The target is ferrous iron transport protein A from bacteria.

Target sequence: MNSESFNPAHLMPLSLIPTGHSVVLRRVGAGDGIASRLAAMGVLPGTTIEVRHNDRHGPIILGVNGGRVMLGRGMASKMSVQDS

Starting nanobody, numbered sequentially rather than by an antibody scheme: QVQLVESGGGVVQTGDSLMLSCTVSGHISGFRYDGWFRQTPRKQREFVAAIDVDGGSTIYGNSVKGRFTVSRDNAKNMVYLRMNSLKPEDTAVYFCAVLRYIPRPGGRSTPYIYWGQGTQVTVSS

In silico complex, binder last:
Amino acid sequence: MNSESFNPAHLMPLSLIPTGHSVVLRRVGAGDGIASRLAAMGVLPGTTIEVRHNDRHGPIILGVNGGRVMLGRGMASKMSVQDS
Amino acid sequence: QVQLVESGGGVVQTGDSLMLSCTVSGHISGFRYDGWFRQTPRKQREFVAAIDVDGGSTIYGNSVKGRFTVSRDNAKNMVYLRMNSLKPEDTAVYFCAVLRYIPRPGGRSTPYIYWGQGTQVTVSS
């Protein structure tokens, strides 16, 4: 049985990324205008996202482009990211 | 030491259902998700579903939401993936996974991923 430290060449939902890690957004799920809402906040595929707060239960706070973005967990779960 | 053993893979037809199971052995304290990833040749491993072991909340990949259900039997330390309305695009090796989070100073945590060996699911058109 092998384990690996956090080094995902794998696509994962943003909601699984712990506080203190930076990732790159790769895909956004369809529906509900999610891609447009993220784009309005400066969050596009290819954007580097720092997870500033994720306690598994409440909103997730991101650092993006020198600012902060707060997301609900439903939206975060529709964002596929990859560790940089 | 954590061990993950998958079962339930096989060959099915489009539209069929299939249930995968995974026995998680070894004691894992702290915060974790149990779940499933899948992989086809020439592609990176893709998240399928996960369940928070303590709170029972679930997360699904976009391509499987509404068709797949992840669940746990806490007494048996088993995690399941029920796959309904299967499509040829679901053909992959499915890996059981445990995401363990170790607390660190400053509210940070260090994640670890434990993998099973994988079980093949083939969906014929």
């Amino acid at each position: 049985m092998n384990s690996e430290s956090f080094n995902p060449a794998h696509l994962m939902p943003l909601s699984l990324i712990p506080t203190g890690h930076s990732v790159v957004l790769r895909r956004v799920g369809a529906g509900d205008g999610i891609a447009s809402r993220l784009a309005a906040m400066g969050v596009l595929p290819g954007t580097t996202i720092e997870v500033r707060h994720n306690d598994r239960h409440g909103p997730i706070i991101l650092g993006v482009n020198g600012g902060r973005v707060m997301l609900g967990r439903g939206m975060a779960s529709k964002m596929s990211v990859q560790d940089s | 030491q954590v061990q993950l053993v998958e079962s339930g893979g096989g060959v099915v037809q489009t539209g069929d259902s299939l249930m995968l199971s995974c026995t998680v052995s070894g004691h894992i304290s702290g915060f974790r998700y149990d779940g499933w990833f899948r992989q086809t040749p020439r592609k990176q491993r893709e998240f399928v579903a996960a369940i928070d072991v303590d709170g029972g909340s679930t997360i699904y990949g976009n391509s499987v939401k509404g068709r797949f259900t992840v669940s746990r039997d806490n007494a048996k330390n088993m995690v399941y993936l029920r796959m309904n309305s299967l499509k040829p695009e679901d053909t992959a090796v499915y890996f059981c996974a445990v995401l363990r989070y170790i607390p660190r100073p400053g509210g940070r945590s260090t994640p670890y991923i434990y993998w099973g060996q994988g079980t093949q699911v083939t969906v014929s058109s």

Every structure and outcome here comes from a computer's prediction of the interface, and none from a laboratory measurement.

## Step 1: Tyr33

The starting nanobody is the first template. The edit puts methionine in place of Tyr33, a CDR1 residue that rests against Leu16 in a helix of the target. The variant is predicted to bind much more weakly and is discarded. It has no reliable placement on the target, so there are no new contacts to read, and the size of the loss is unexplained.

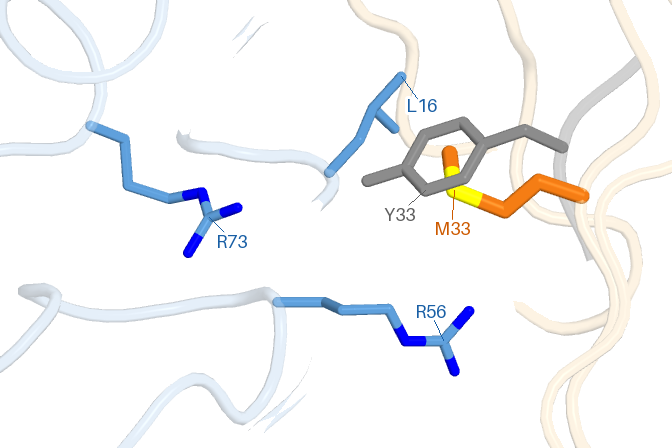
Methionine in place of Tyr33 near target Leu16, Arg56 and Arg73, with the old side chain gray, the new one orange and target residues blue. Throughout, dashed lines are the polar contacts of just the one model drawn; the description keeps to bonds found in a majority of the models.

## Step 2: Asp54

Valine goes in place of Asp54 in CDR2, which only grazes the target's Arg56. Computed binding goes down sharply, and the template keeps aspartate. The variant's position on the target is uncertain. A negative charge may help near arginine even without close contact, and valine cannot supply one.

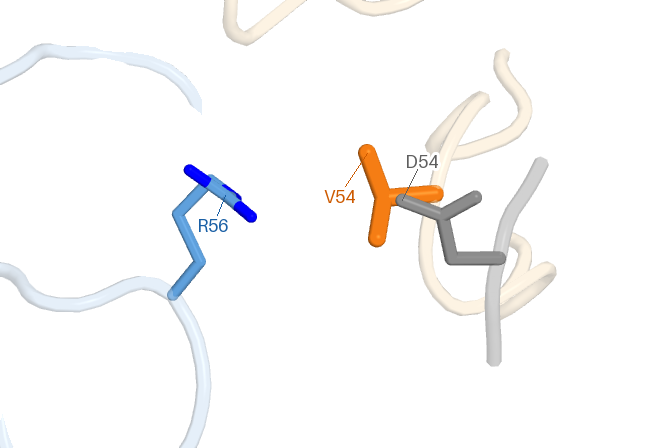
Valine in place of Asp54, with target Arg56.

## Step 3: Gly107

This step tries serine in place of Gly107, a CDR3 residue in faint contact with the target's Thr19. The edit is predicted to be very harmful and is dropped. No dependable complex emerges. Glycine allows backbone angles that other residues resist, so the loop may need it to hold its shape.

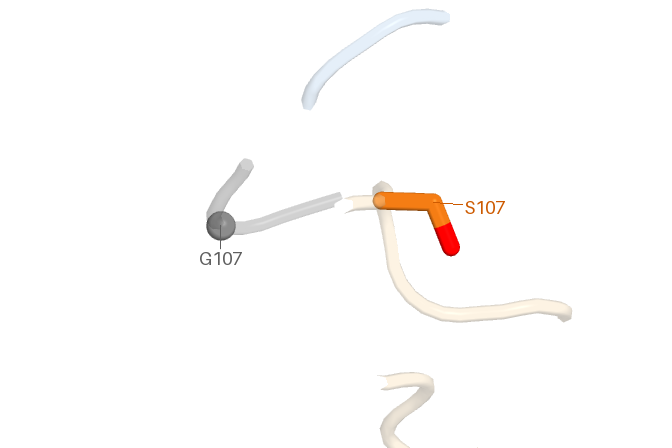
Serine in place of Gly107, overlaid on the template's pose, with no target residue near enough to draw.

## Step 4: Ile59

The edit is tyrosine in place of Ile59, which lies in CDR2 against the target's Pro13 and Leu16. Predicted binding is far weaker, so isoleucine stays. The variant finds no convincing fit. A compact aliphatic side chain suits this nonpolar patch, and a long ring with a polar tip may be too bulky.

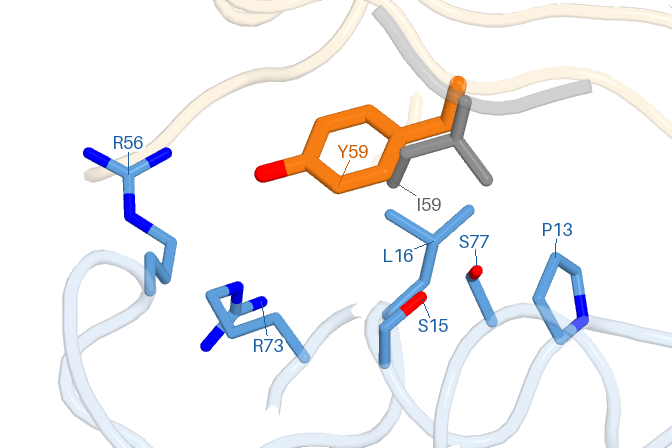
Tyrosine in place of Ile59, with target Pro13, Ser15, Leu16, Arg56, Arg73 and Ser77.

## Step 5: Asp52

Here CDR2 receives tyrosine in place of Asp52, which forms a salt bridge with the target's Arg56. Computed binding falls steeply, and the edit is set aside. The complex cannot be modelled with confidence. Tyrosine both removes the charge and adds bulk, and this step cannot tell which matters more.

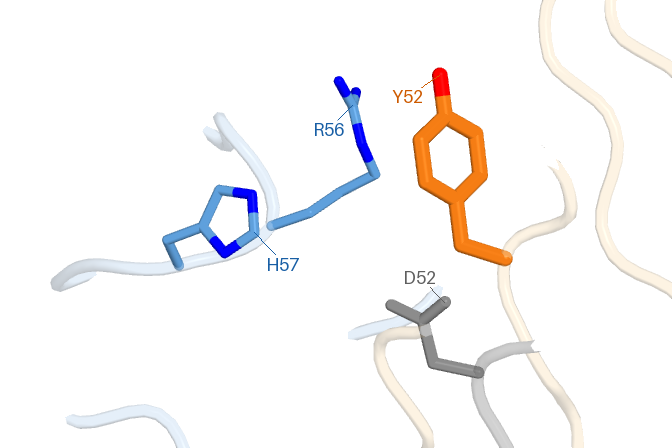
Tyrosine in place of Asp52, with target Arg56 and His57.

## Step 6: Ile113

Glutamate goes in place of Ile113 in CDR3, whose backbone hydrogen-bonds to the backbone of the target's Glu4. The variant is predicted to bind more weakly, and the template is unchanged.

Glu113 leans on the target's Phe6 instead. Binder Phe37 reaches target His10, and binder Asp54 forms a salt bridge with target Arg56. However, binder Phe47 loses its backbone hydrogen bond with target Leu11, and binder Trp115 loses its hydrogen bond to target Glu4. A negative charge near Glu4 may push the target's N-terminal segment out of position.

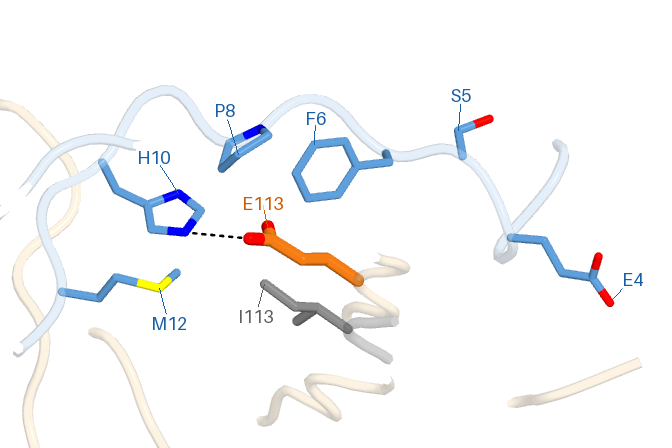
Glutamate in place of Ile113, with target Glu4, Ser5, Phe6, Pro8, His10 and Met12.

## Step 7: Tyr101

The edit puts phenylalanine in place of Tyr101, a CDR3 residue that lies against the target's Pro18 and hydrogen-bonds to the backbone of its Leu16. This is predicted to be highly harmful, and tyrosine is retained. The variant's binding mode is unresolved. Since the two side chains differ only by a hydroxyl, that group's hydrogen bond probably helps anchor the loop.

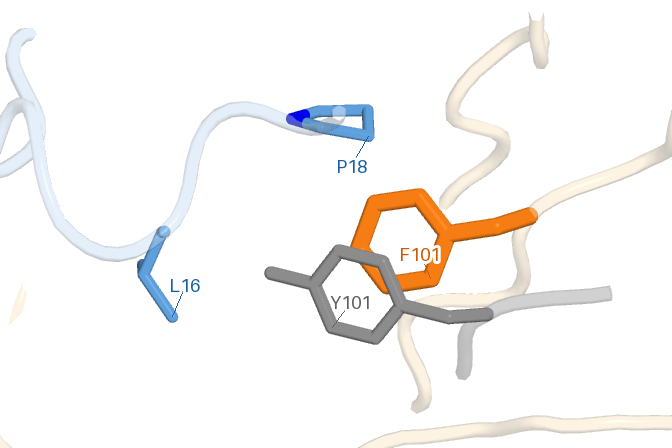
Phenylalanine in place of Tyr101, with target Leu16 and Pro18.

## Step 8: Ser109

This step places proline in place of Ser109, which sits in CDR3 beside the target's Pro18. Computed binding goes down by a wide margin, so serine remains. No trustworthy arrangement is found. Proline restricts the backbone and lacks an amide hydrogen, either of which could disturb the loop here.

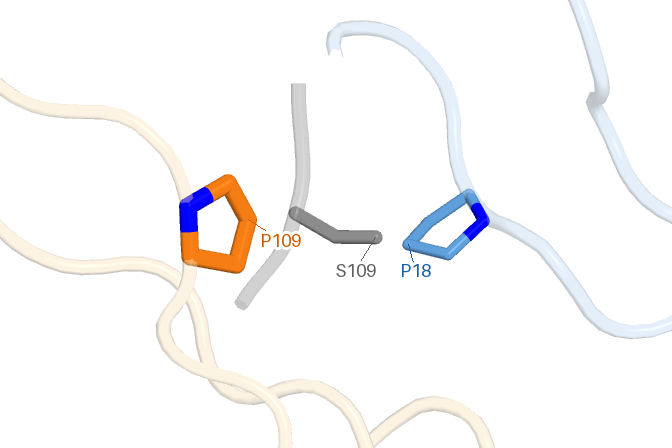
Proline in place of Ser109, overlaid on the template's pose, with target Pro18.

## Step 9: Phe31

CDR1 receives tryptophan in place of Phe31, whose ring rests on the target's Arg56. The edit is predicted to be harmless but no help, and it is not adopted. Trp31 makes no consistent contact with the target, which suggests that the original ring contributes little.

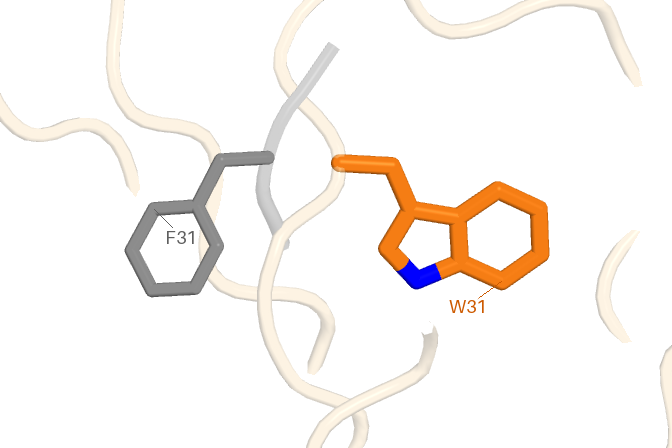
Tryptophan in place of Phe31, with the template overlaid on the variant's pose and no target residue near enough to draw.

## Step 10: Tyr114

Glycine goes in place of Tyr114, which contacts the target's Ser3 from the end of CDR3. The variant is predicted to bind far more weakly and is rejected. It settles into no clear position. Removing the ring gives up a contact and loosens the backbone, which may unsettle the base of the loop.

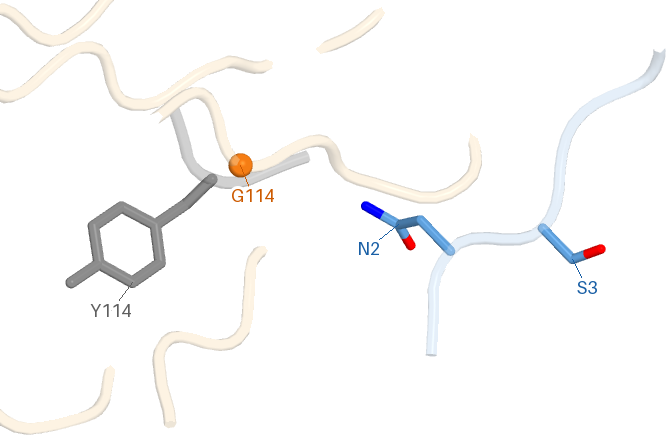
Glycine in place of Tyr114, with target Asn2 and Ser3.

## Step 11: Gly107

The edit is phenylalanine in place of Gly107, the CDR3 residue that brushes the target's Thr19. Computed binding drops heavily, and glycine stays. Again the complex is poorly defined. A small polar residue and a large nonpolar one fare alike here, which points to a need for glycine's backbone freedom.

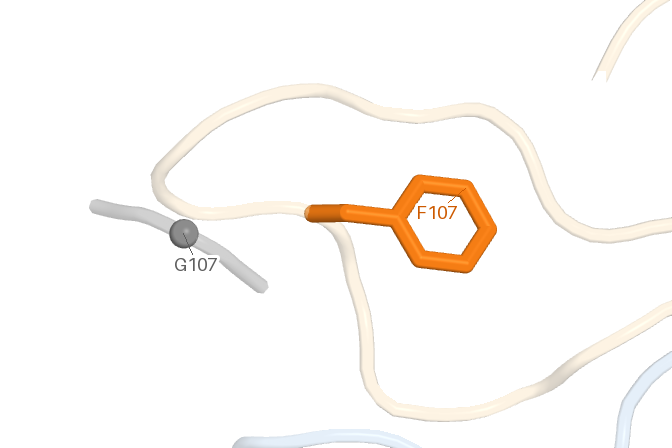
Phenylalanine in place of Gly107, overlaid on the template's pose, with no target residue near enough to draw.

## Step 12: Ile113

This step tries lysine in place of Ile113, the CDR3 residue with a backbone hydrogen bond to the target's Glu4. The edit is predicted to be strongly harmful and is left out. Although lysine could in principle pair with Glu4, no credible complex forms. With both charges unfavorable, the position seems to prefer a nonpolar side chain.

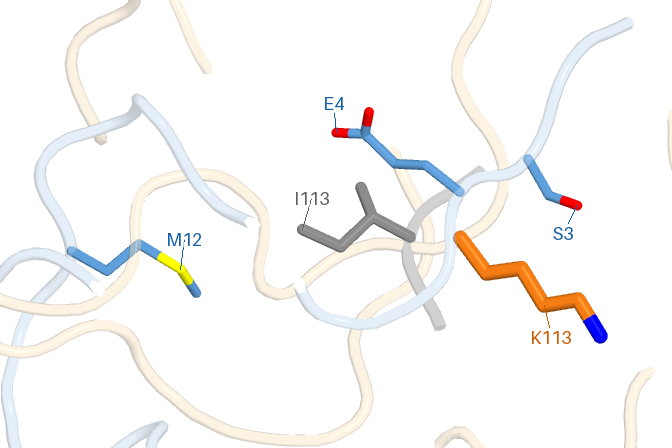
Lysine in place of Ile113, overlaid on the template's pose, with target Ser3, Glu4 and Met12.

## Step 13: Pro111

Leucine goes in place of Pro111, which meets the target's Phe6, Pro18 and His21 from CDR3. The variant is predicted to bind more tightly and becomes the template.

Leu111 keeps the contact with Pro18 and trades Phe6 and His21 for the target's Met12. Its longer, branched side chain probably fills the nonpolar space between Met12 and Pro18 better. The gain comes even though binder Asp52 loses its salt bridge with target Arg56, so that pairing appears dispensable in this design.

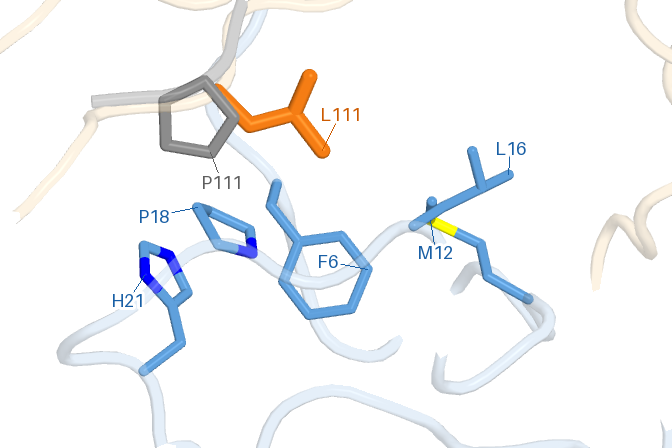
Leucine in place of Pro111, with target Phe6, Met12, Leu16, Pro18 and His21.

## Step 14: Arg108

The edit puts asparagine in place of Arg108, which in the new template lies along the target's Thr19 and Gly20. Computed binding holds about level, and the template keeps arginine. The shorter Asn108 only skims those residues, so neither arginine's reach nor its charge seems important at this part of CDR3.

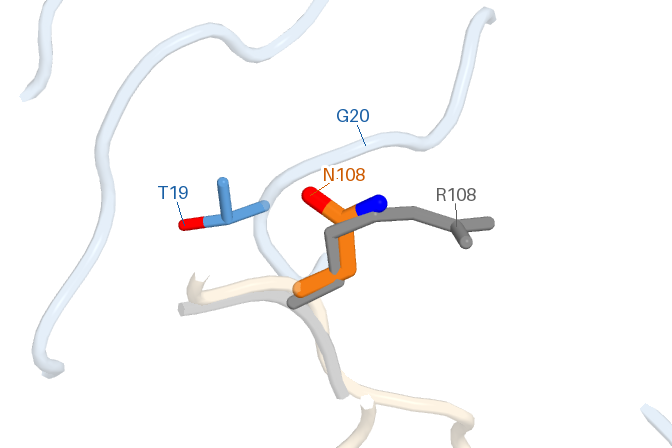
Asparagine in place of Arg108, with target Thr19 and Gly20.

## Step 15: Tyr33

CDR1 now receives lysine in place of Tyr33, still in contact with the target's Leu16. The edit is predicted to be neutral and is not carried forward.

Lys33 also rests on Leu16, presumably through its hydrocarbon stem, and binder Gln44 gains a contact with target Ala9. A ring is therefore not essential in this template. The contacts do not explain why methionine fared so much worse, though it was tried before Leu111 was present.

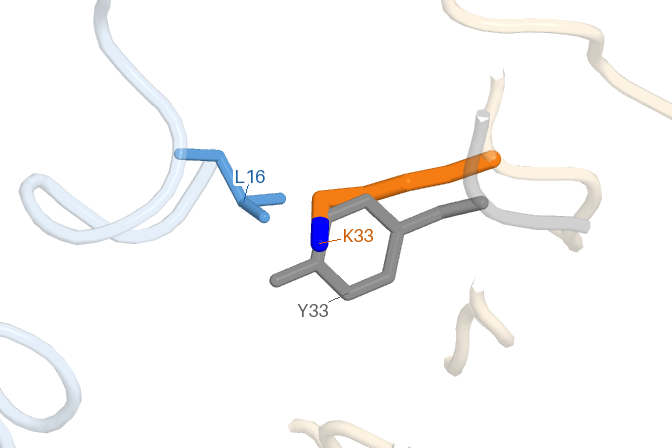
Lysine in place of Tyr33, with target Leu16.

## Step 16: Ile113

This step tries leucine in place of Ile113, which now has only light contact with the target's Ser3, Glu4, His10 and Met12. Predicted binding is essentially unchanged, and isoleucine stays. Leu113 settles against His10. Tolerance of a similar side chain fits the idea that this CDR3 position favors nonpolar residues over charged ones.

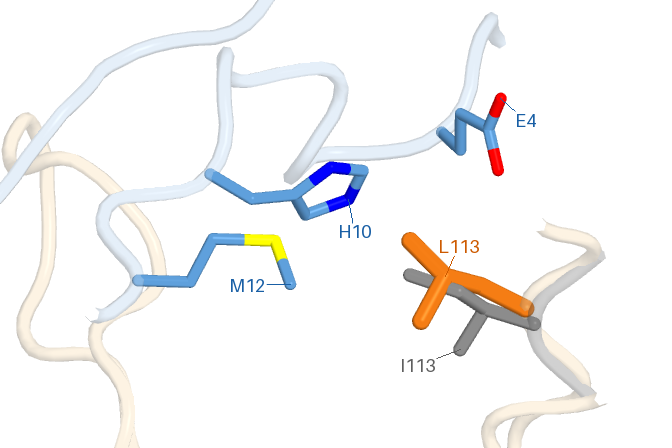
Leucine in place of Ile113, with target Glu4, His10 and Met12.

## Step 17: Leu111

Tryptophan goes in place of Leu111, the CDR3 residue between the target's Met12 and Pro18. Computed binding goes down greatly, so leucine is kept.

Trp111 touches the target's Phe6, Met12, Ile17 and Pro18 and makes a backbone hydrogen bond with Phe6. Binder Asp52 regains its salt bridge with target Arg56, and binder Ser109 gains a hydrogen bond involving backbone with target His21. However, binder Arg45 loses its backbone bond with target Leu11, binder Tyr101 loses its bond to the backbone of target Leu16, and binder Arg108 leaves target Thr19. The large ring seems to win local contact at the cost of more valuable anchors.

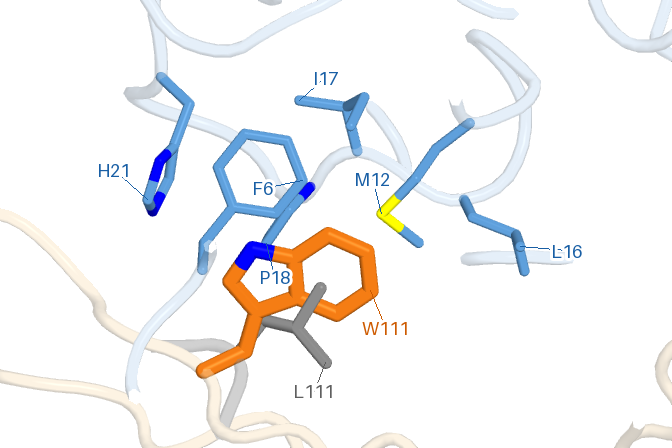
Tryptophan in place of Leu111, with target Phe6, Met12, Leu16, Ile17, Pro18 and His21.

## Step 18: Leu99

The edit is lysine in place of Leu99, a CDR3 residue lightly touching the target's Met12 and Leu16. The variant is predicted to bind much more weakly and is not kept. Its placement is too uncertain to interpret, but burying a charge beside these nonpolar residues would probably be costly.

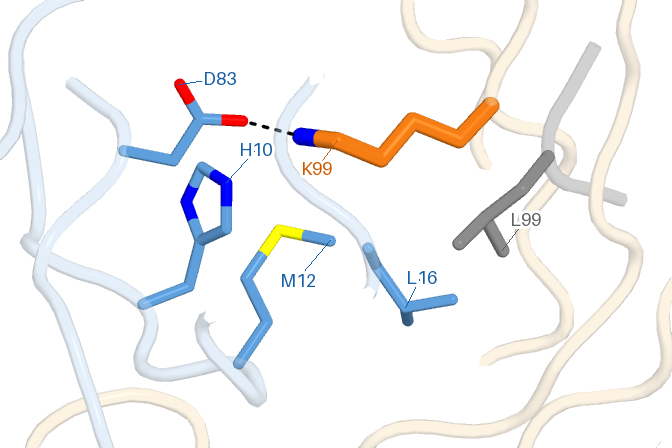
Lysine in place of Leu99, with target His10, Met12, Leu16 and Asp83.

## Step 19: Tyr112

CDR3 receives phenylalanine in place of Tyr112, which just reaches the target's Glu4 and Ser5. The edit is predicted to be helpful and joins the template.

Phe112 lies against the target's Phe6. Binder Ile113 closes on target His10, while binder Gln44 gains contact with target Ala9 and loses its hydrogen bond to target Gln82. Without the hydroxyl, the ring may sit more easily beside another nonpolar ring. The same edit at Tyr101 removed a hydroxyl that had a clear partner, which may explain the opposite outcomes.

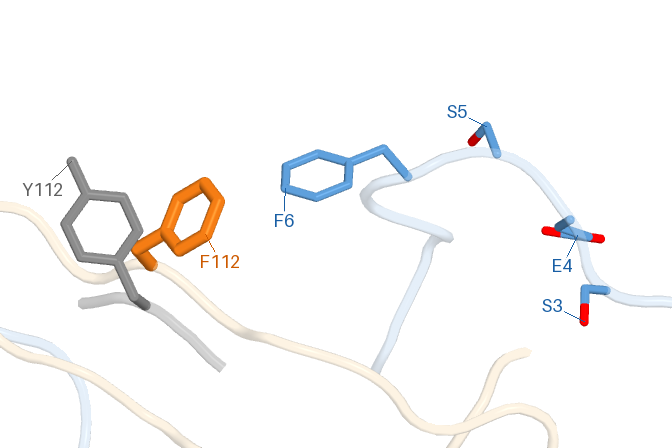
Phenylalanine in place of Tyr112, with target Ser3, Glu4, Ser5 and Phe6.

## What the target favors

The best design carries leucine in place of Pro111 and phenylalanine in place of Tyr112. It is predicted to bind much more tightly than the starting nanobody, with a confidently modelled interface.

Final design: QVQLVESGGGVVQTGDSLMLSCTVSGHISGFRYDGWFRQTPRKQREFVAAIDVDGGSTIYGNSVKGRFTVSRDNAKNMVYLRMNSLKPEDTAVYFCAVLRYIPRPGGRSTLFIYWGQGTQVTVSS

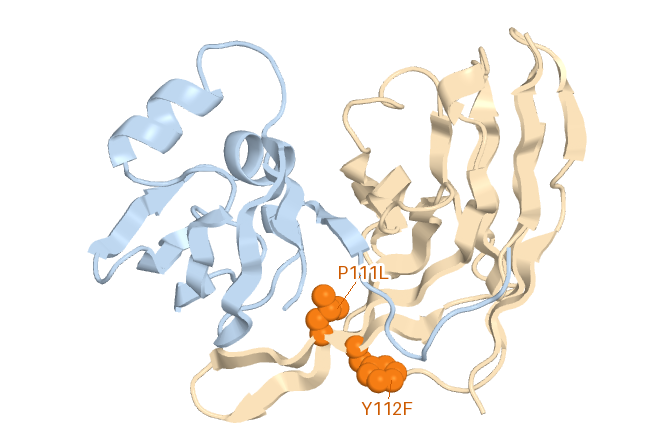
The final complex, with the target pale blue, the binder pale orange and the side chains that differ from the start as orange spheres.

The predictions favor a binder that covers the target's nonpolar Met12, Pro13, Leu16 and Pro18 while hydrogen-bonding to nearby backbone. The nanobody's framework supplies much of this, although it was never edited. Its Arg45 and Phe47 pair with the backbone of target Leu11, its Phe37 and Phe47 cover target Met12, and its Trp115 meets target Pro8 and His10.

In the binder's loops, the predictions favor a medium aliphatic side chain at 111, phenylalanine at 112 facing target Phe6, and tyrosine at 101 for its hydroxyl. They also favor keeping Ile59 and Leu99, isoleucine or leucine at 113, and Gly107, Ser109 and Tyr114, which may shape CDR3. Asp52 and Asp54 are best left alone on the evidence available, while positions 31 and 108 each tolerate the alternative tried, and 33 accepts lysine in the template carrying Leu111.

The edits to avoid, by these predictions, are charges at binder positions 99 and 113, large rings at 59 and 111, methionine at 33, and changes that restrict or loosen the CDR3 backbone. Extra contacts appear to be a poor trade when they cost the hydrogen bonds to the backbone of the target's Leu11 and Leu16.